# Substitutions in a nanobody against a bacterial glycogen-binding domain protein

The target is a bacterial protein containing an AMP-activated protein kinase glycogen-binding domain; the sequence used may cover only one domain. The site consists mainly of β-strands and neighbouring loops, and the binder is a nanobody (VHH). All structures and binding outcomes described here come from computational prediction, not measurement.

Target sequence: MSATAVKRKRVKFELNADEDNTVYVAGSFNDWNPKKNKLKFKDGIFATSVLLPRGRYEYKFVVNDTWCVDPDCEEWAPNEMGSLNSIKTVE

Starting nanobody: QVQLVESGGGMVQPGGSLRLSCAASGFSFSIFAMSWVRRAPGKGPEWVSTINADGTKTSYADSVKGRFTISRDNAKNTLYLQMNSLKPEDTALYYCATEGYPGKDGFQHWGQGTQVTVSS

Numbering is sequential along each chain and follows no antibody scheme. At the start, the nanobody's first binding loop, CDR1, lies against target Val63, Thr66, Cys68 and Val69. CDR2 meets target Pro71, Trp76 and Leu84, while CDR3 covers a surface that includes target Trp32, Lys60, Trp67 and Ser83. Each round modifies the best design so far, called the reference, and is judged against it.

## Round 1: p.Asn52Ser

With p.Asn52Ser in CDR2, predicted affinity falls. Binder Asn52 rests against target Trp76, and the shorter serine may cover that ring less well, although the variant cannot be placed reliably enough to check. The starting design remains the reference.

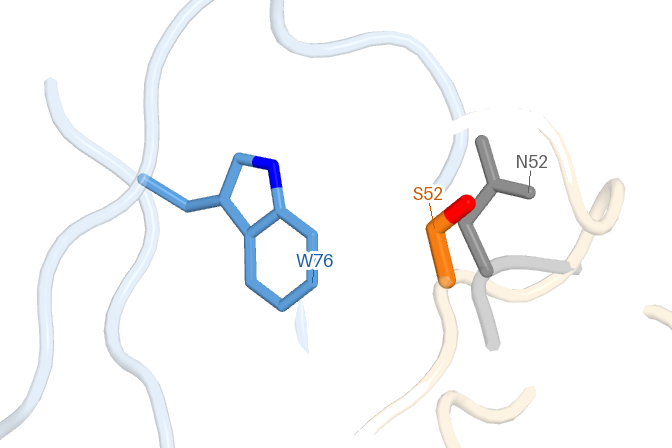
Close-up of p.Asn52Ser beside target Trp76, with the old side chain in gray, the new one in orange and the target residue in blue. Throughout, dashed lines are the polar contacts of just the one model drawn; the text counts only contacts that most of the models share.

## Round 2: p.His109Leu

The CDR3 substitution p.His109Leu makes predicted affinity fall sharply. Binder His109 forms a hydrogen bond with target Thr66, which a leucine side chain cannot do. That loss is a plausible cause, but the variant's position on the target is uncertain. Histidine stays.

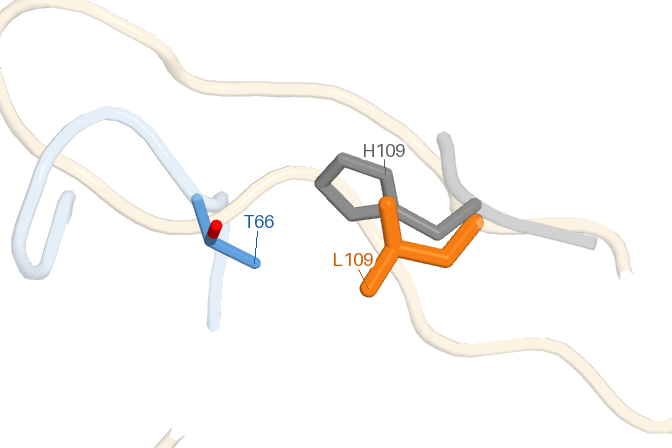
The p.His109Leu variant laid onto the earlier design's pose, with target Thr66.

## Round 3: p.Asn52Phe

For p.Asn52Phe in CDR2, predicted affinity rises sharply. Where asparagine meets only target Trp76, phenylalanine lies against target Val69, Trp76 and Leu84. A large nonpolar ring probably buries this hydrophobic patch better than asparagine or serine can. Elsewhere, binder Phe32 gains contact with target Trp67, and binder Ala53 loses its packing against target Pro71. This variant becomes the reference.

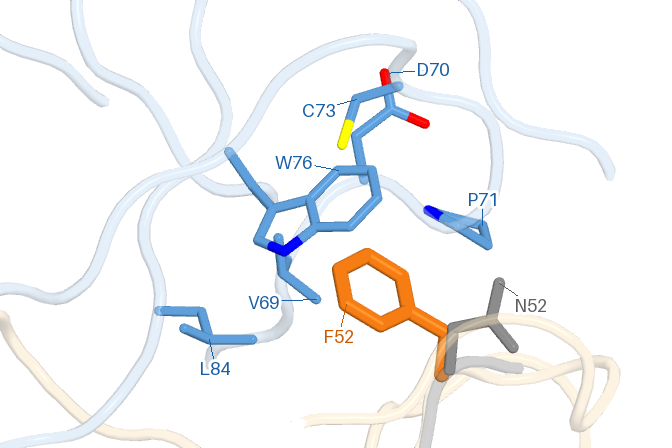
The p.Asn52Phe substitution among target Val69, Asp70, Pro71, Cys73, Trp76 and Leu84.

## Round 4: p.Phe32Tyr

In CDR1, p.Phe32Tyr leaves predicted affinity about level. Tyrosine keeps the ring's contacts with target Val63, Thr66 and Cys68, loses Trp67 and adds a hydrogen bond to the Val63 backbone. The bond may only repay the cost of taking a polar group out of water. The reference keeps Phe32.

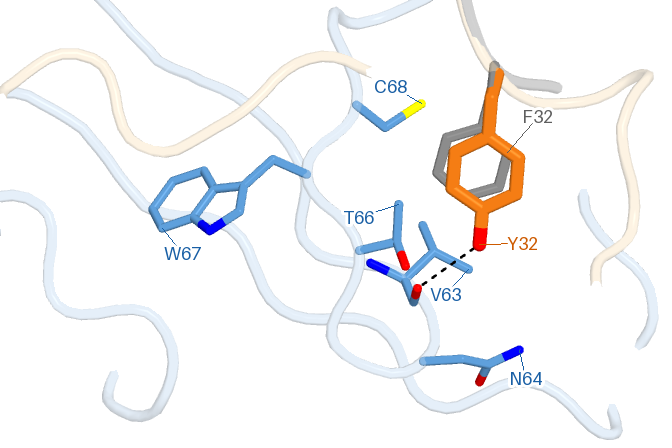
The p.Phe32Tyr substitution with target Val63, Asn64, Thr66, Trp67 and Cys68.

## Round 5: p.Ser28Ala

After p.Ser28Ala in CDR1, predicted affinity is essentially unchanged. Serine only grazes target Asn21, and alanine has no consistent partner, so the hydroxyl appears to contribute little. Contacts shift elsewhere, including new backbone hydrogen bonds from binder Tyr101 and Pro102 to target Asn79, with no net benefit. The substitution is not carried forward.

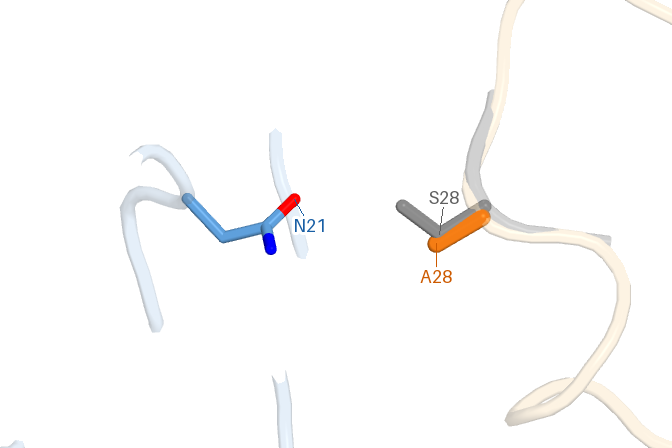
Close-up of p.Ser28Ala near target Asn21.

## Round 6: p.Ser28Thr

At the same position, p.Ser28Thr holds predicted affinity roughly steady. Threonine retains a hydroxyl and adds a methyl group, but loses serine's glancing contact with target Asn21 and finds no lasting replacement. Small neutral residues seem interchangeable at this edge of the interface, and the reference keeps Ser28.

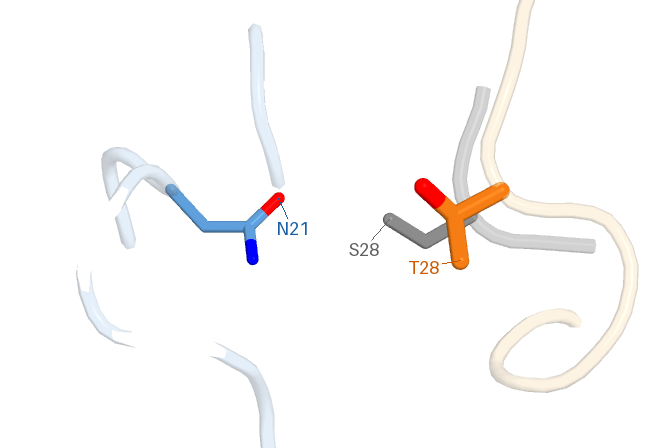
Close-up of p.Ser28Thr near target Asn21.

## Round 7: p.Gly100Ala

Introducing p.Gly100Ala into CDR3 hardly moves predicted affinity. Glycine's backbone hydrogen bond to target Lys60 gives way to one with target Ser83, and alanine touches target Met81. Among other shifts, binder Lys104 gains a salt bridge to target Glu80, while binder Glu99 loses packing against target Lys60. Gains and losses may cancel, and glycine stays.

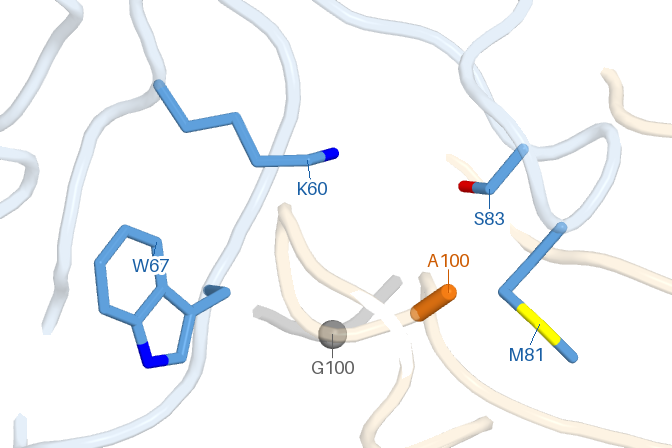
The p.Gly100Ala substitution with target Lys60, Trp67, Met81 and Ser83.

## Round 8: p.Lys57Tyr

With p.Lys57Tyr in CDR2, predicted affinity rises. In the reference, lysine lies against target Trp76 and donates a hydrogen bond to the backbone of target Pro71. Tyrosine keeps only the Trp76 contact, and binder Phe32, Thr50 and Glu99 each lose some packing, so the contacts alone do not explain the gain. A rigid aromatic ring may suit the tryptophan better than a flexible, charged chain does. Tyr57 joins Phe52 in the new reference.

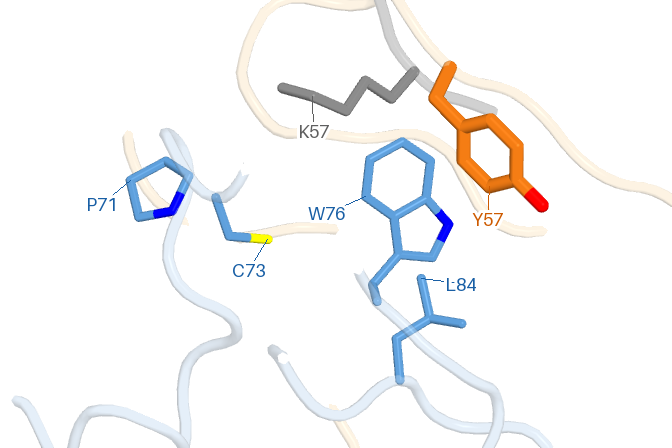
The p.Lys57Tyr substitution with target Pro71, Cys73, Trp76 and Leu84.

## Round 9: p.Pro102Tyr

The CDR3 substitution p.Pro102Tyr brings a steep fall in predicted affinity. Binder Pro102 sits against target Trp32 and Trp67, whereas the variant has no dependable bound arrangement. Proline packs well on aromatic rings and restricts the backbone, and a bulky tyrosine could disturb both the fit and the loop's shape. Proline is retained.

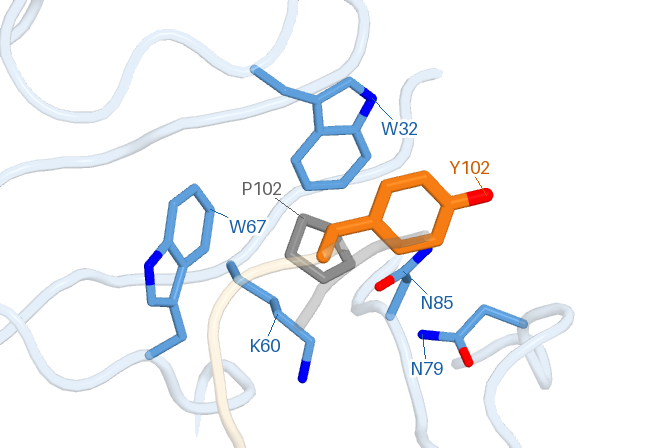
The p.Pro102Tyr substitution with target Trp32, Lys60, Trp67, Asn79 and Asn85.

## Round 10: p.Phe52Glu

When CDR2 takes p.Phe52Glu, predicted affinity falls a long way. Binder Phe52 contacts target Trp76 and Leu84 in the current reference, and the variant cannot be positioned with confidence. Glutamate would put a charge against a hydrophobic surface, so the result fits the nonpolar preference inferred from rounds 1 and 3. Phenylalanine stays.

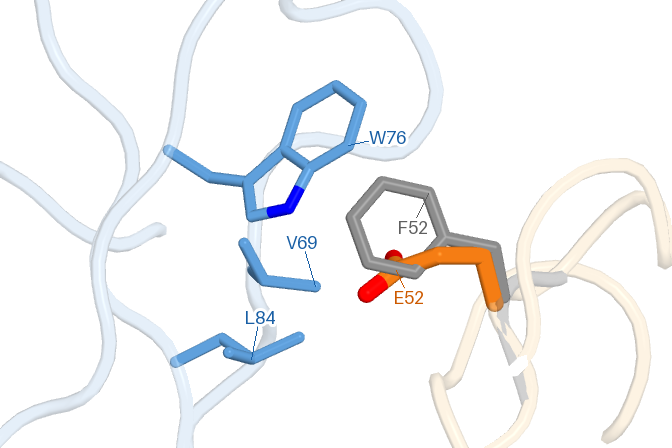
The p.Phe52Glu variant laid onto the earlier design's pose, with target Val69, Trp76 and Leu84.

## Round 11: p.Tyr101Pro and p.Pro102Tyr

Together, p.Tyr101Pro and p.Pro102Tyr swap neighbouring CDR3 residues, and predicted affinity falls. Binder Pro101 preserves the old tyrosine's contact with target Trp67, but binder Tyr102 keeps target Trp32 while losing Trp67. Binder Glu99 also shifts from target Val69 toward Ser83 and Leu84. The fall is smaller than with p.Pro102Tyr alone, suggesting that the relocated proline partly compensates. The pair is set aside.

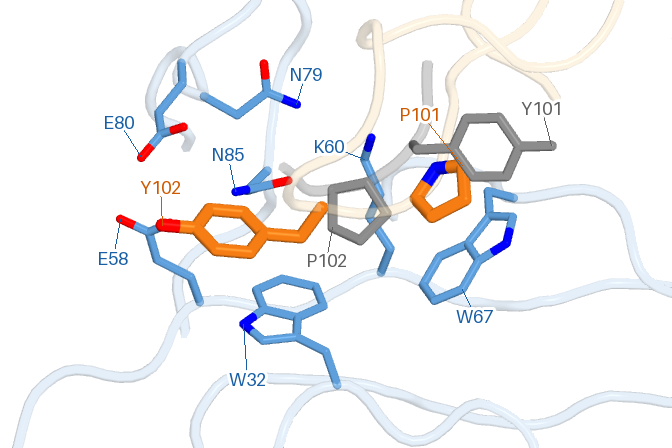
The p.Pro102Tyr and p.Tyr101Pro substitutions with target Trp32, Glu58, Lys60, Trp67, Asn79, Glu80 and Asn85.

## Round 12: p.Tyr101Pro and p.Lys104Asp

Combining p.Tyr101Pro and p.Lys104Asp in CDR3 makes predicted affinity rise. Proline again takes over tyrosine's contact with target Trp67. Binder Lys104 only brushes target Met81, and aspartate has no stable partner. Elsewhere, binder Glu99 gains packing against target Lys60 and Ser83 but loses a hydrogen bond to the target Val69 backbone. Binder Phe32 regains target Trp67, and binder Gln108 loses target Thr66.

Consecutive prolines may stiffen the loop in a useful shape, and the charge reversal may also matter. Neither substitution is tested alone, so the credit belongs to the pair, and both enter the reference.

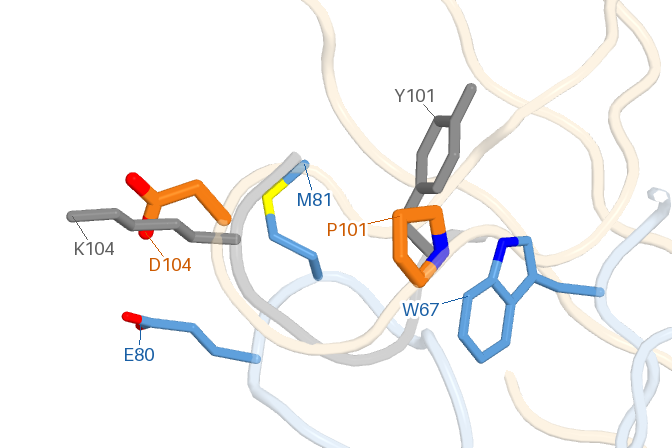
The p.Tyr101Pro and p.Lys104Asp substitutions with target Trp67, Glu80 and Met81.

## Round 13: p.Glu99Ser

With p.Glu99Ser in CDR3, predicted affinity falls sharply. Binder Glu99 forms a salt bridge with target Lys60 and hydrogen bonds with target Ser83 and the Leu84 backbone. Serine merely skims target Lys60, Trp67, Val69 and Ser83, probably lacking both the reach and the charge to sustain this network. The reference keeps glutamate.

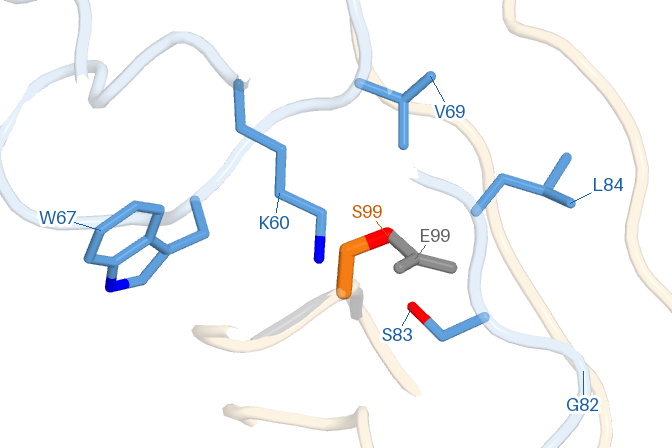
The p.Glu99Ser substitution with target Lys60, Trp67, Val69, Gly82, Ser83 and Leu84.

## Round 14: p.Ile31Trp

In CDR1, p.Ile31Trp causes a large fall in predicted affinity. Binder Ile31 fits against target Val63 and Cys68. Tryptophan is also hydrophobic but may be too bulky here, an idea left unconfirmed because the modelled complex is unreliable. Isoleucine stays.

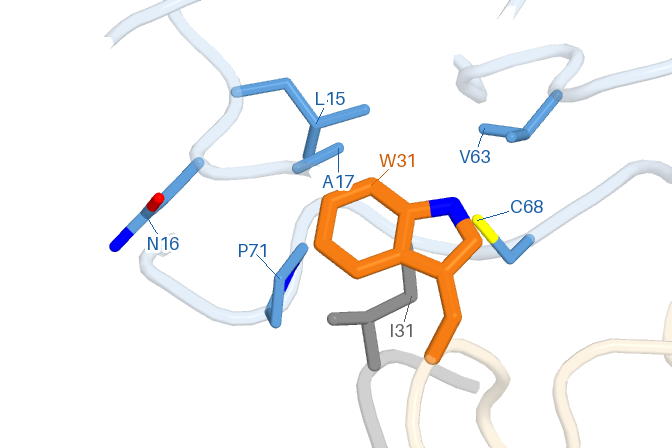
The p.Ile31Trp substitution with target Leu15, Asn16, Ala17, Val63, Cys68 and Pro71.

## Round 15: p.Ser28Glu and p.Ala53Lys

When p.Ser28Glu in CDR1 accompanies p.Ala53Lys in CDR2, predicted affinity falls. The original residues make only marginal contact, serine with target Asn21 and alanine with target Pro71. Binder Glu28 now lies against target Ala17 and Asp18, hydrogen bonding to the Asp18 backbone and to target Asn21. Binder Lys53 rests on target Pro71 and forms a salt bridge with target Asp72.

However, the new glutamate sits near the like charge of target Asp18, and packing is lost between binder Ile31 and target Val63 and between binder Glu99 and target Lys60. These costs may outweigh the added contacts, though neither substitution can be blamed individually. Both are dropped.

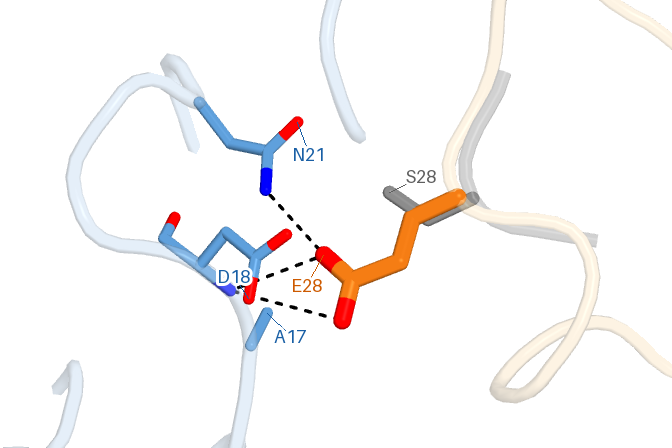
Close-up of p.Ser28Glu with target Ala17, Asp18 and Asn21.

## Round 16: p.Asp105His

The CDR3 substitution p.Asp105His leaves predicted affinity much as it was. Aspartate scarcely reaches target Met81 and histidine makes no persistent contact, which suggests a peripheral position. Binder Phe52 picks up target Cys73 without evident benefit, and the reference is unchanged.

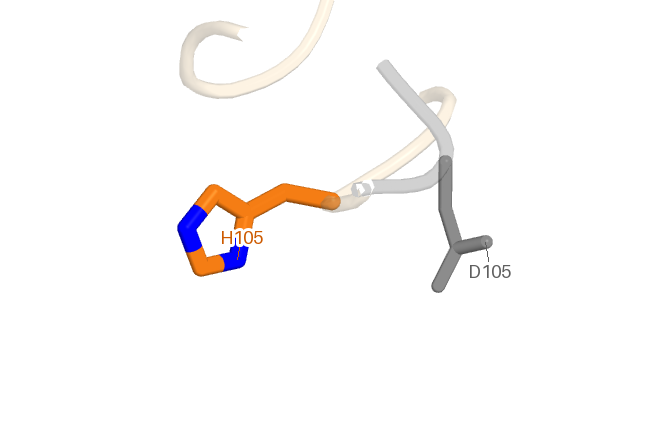
Close-up of p.Asp105His with the old binder laid onto the new pose and no target residue near enough to draw.

## Round 17: p.Pro102Tyr

Applied to a reference that now carries Pro101 and Asp104, p.Pro102Tyr makes predicted affinity fall steeply. Tyrosine keeps proline's contact with target Trp32 but exchanges target Trp67 for Asn85. Binder Ile31 and Glu99 also lose packing against target Val63 and Lys60, respectively. Together with rounds 9 and 11, this suggests that an adjacent proline cannot replace the one seated against both tryptophans. Binder Pro102 stays.

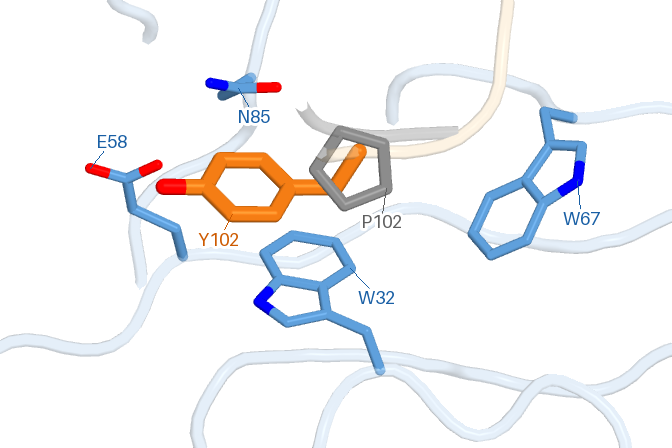
The p.Pro102Tyr substitution with target Trp32, Glu58, Trp67 and Asn85.

## The resulting design

The best design is the reference from round 12, carrying p.Asn52Phe, p.Lys57Tyr, p.Tyr101Pro and p.Lys104Asp. Its predicted affinity is far above that of the start, and its interface is modelled with confidence.

Final nanobody: QVQLVESGGGMVQPGGSLRLSCAASGFSFSIFAMSWVRRAPGKGPEWVSTIFADGTYTSYADSVKGRFTISRDNAKNTLYLQMNSLKPEDTALYYCATEGPPGDDGFQHWGQGTQVTVSS

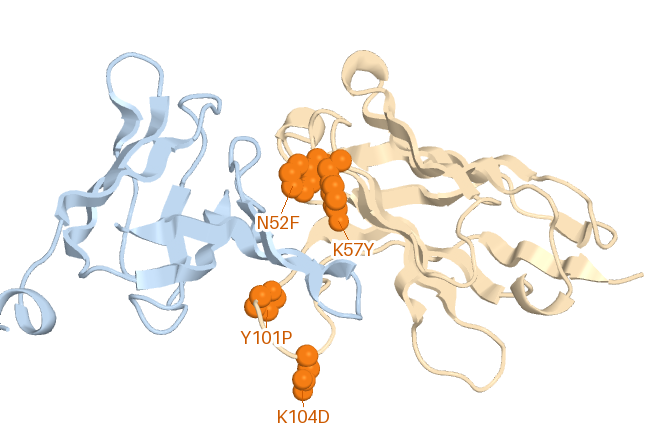
The whole final complex, with the target in pale blue, the binder in pale orange and the side chains that differ from the start as orange spheres.

## What this target wants from a binder

The predictions favor aromatic side chains in CDR2, with binder Phe52 and Tyr57 covering target Trp76 and Leu84. In CDR3 they favor a long acidic residue, Glu99, facing target Lys60 and Ser83; a compact Pro102 against target Trp32 and Trp67; and a hydrogen-bonding His109 beside target Thr66. Binder Pro101 and Asp104 are supported as a pair. In CDR1, a medium-sized aliphatic residue, Ile31, and either phenylalanine or tyrosine at position 32 suit the surface around target Val63 and Cys68.

The final model also places binder framework Trp47 against target Met81 and Gly82, and shows binder Thr50 and Gln108 hydrogen bonding to the target backbone, but no substitution tests these positions. Small neutral residues at binder position 28, alanine at 100 and histidine at 105 make little predicted difference.

The predictions argue against a small polar or acidic residue at binder position 52, tryptophan at 31, serine at 99, tyrosine at 102, leucine at 109, and Glu28 combined with Lys53. Overall, they favor covering the hydrophobic patch while preserving the polar network of CDR3, and extra contacts at the rim do not by themselves raise predicted affinity.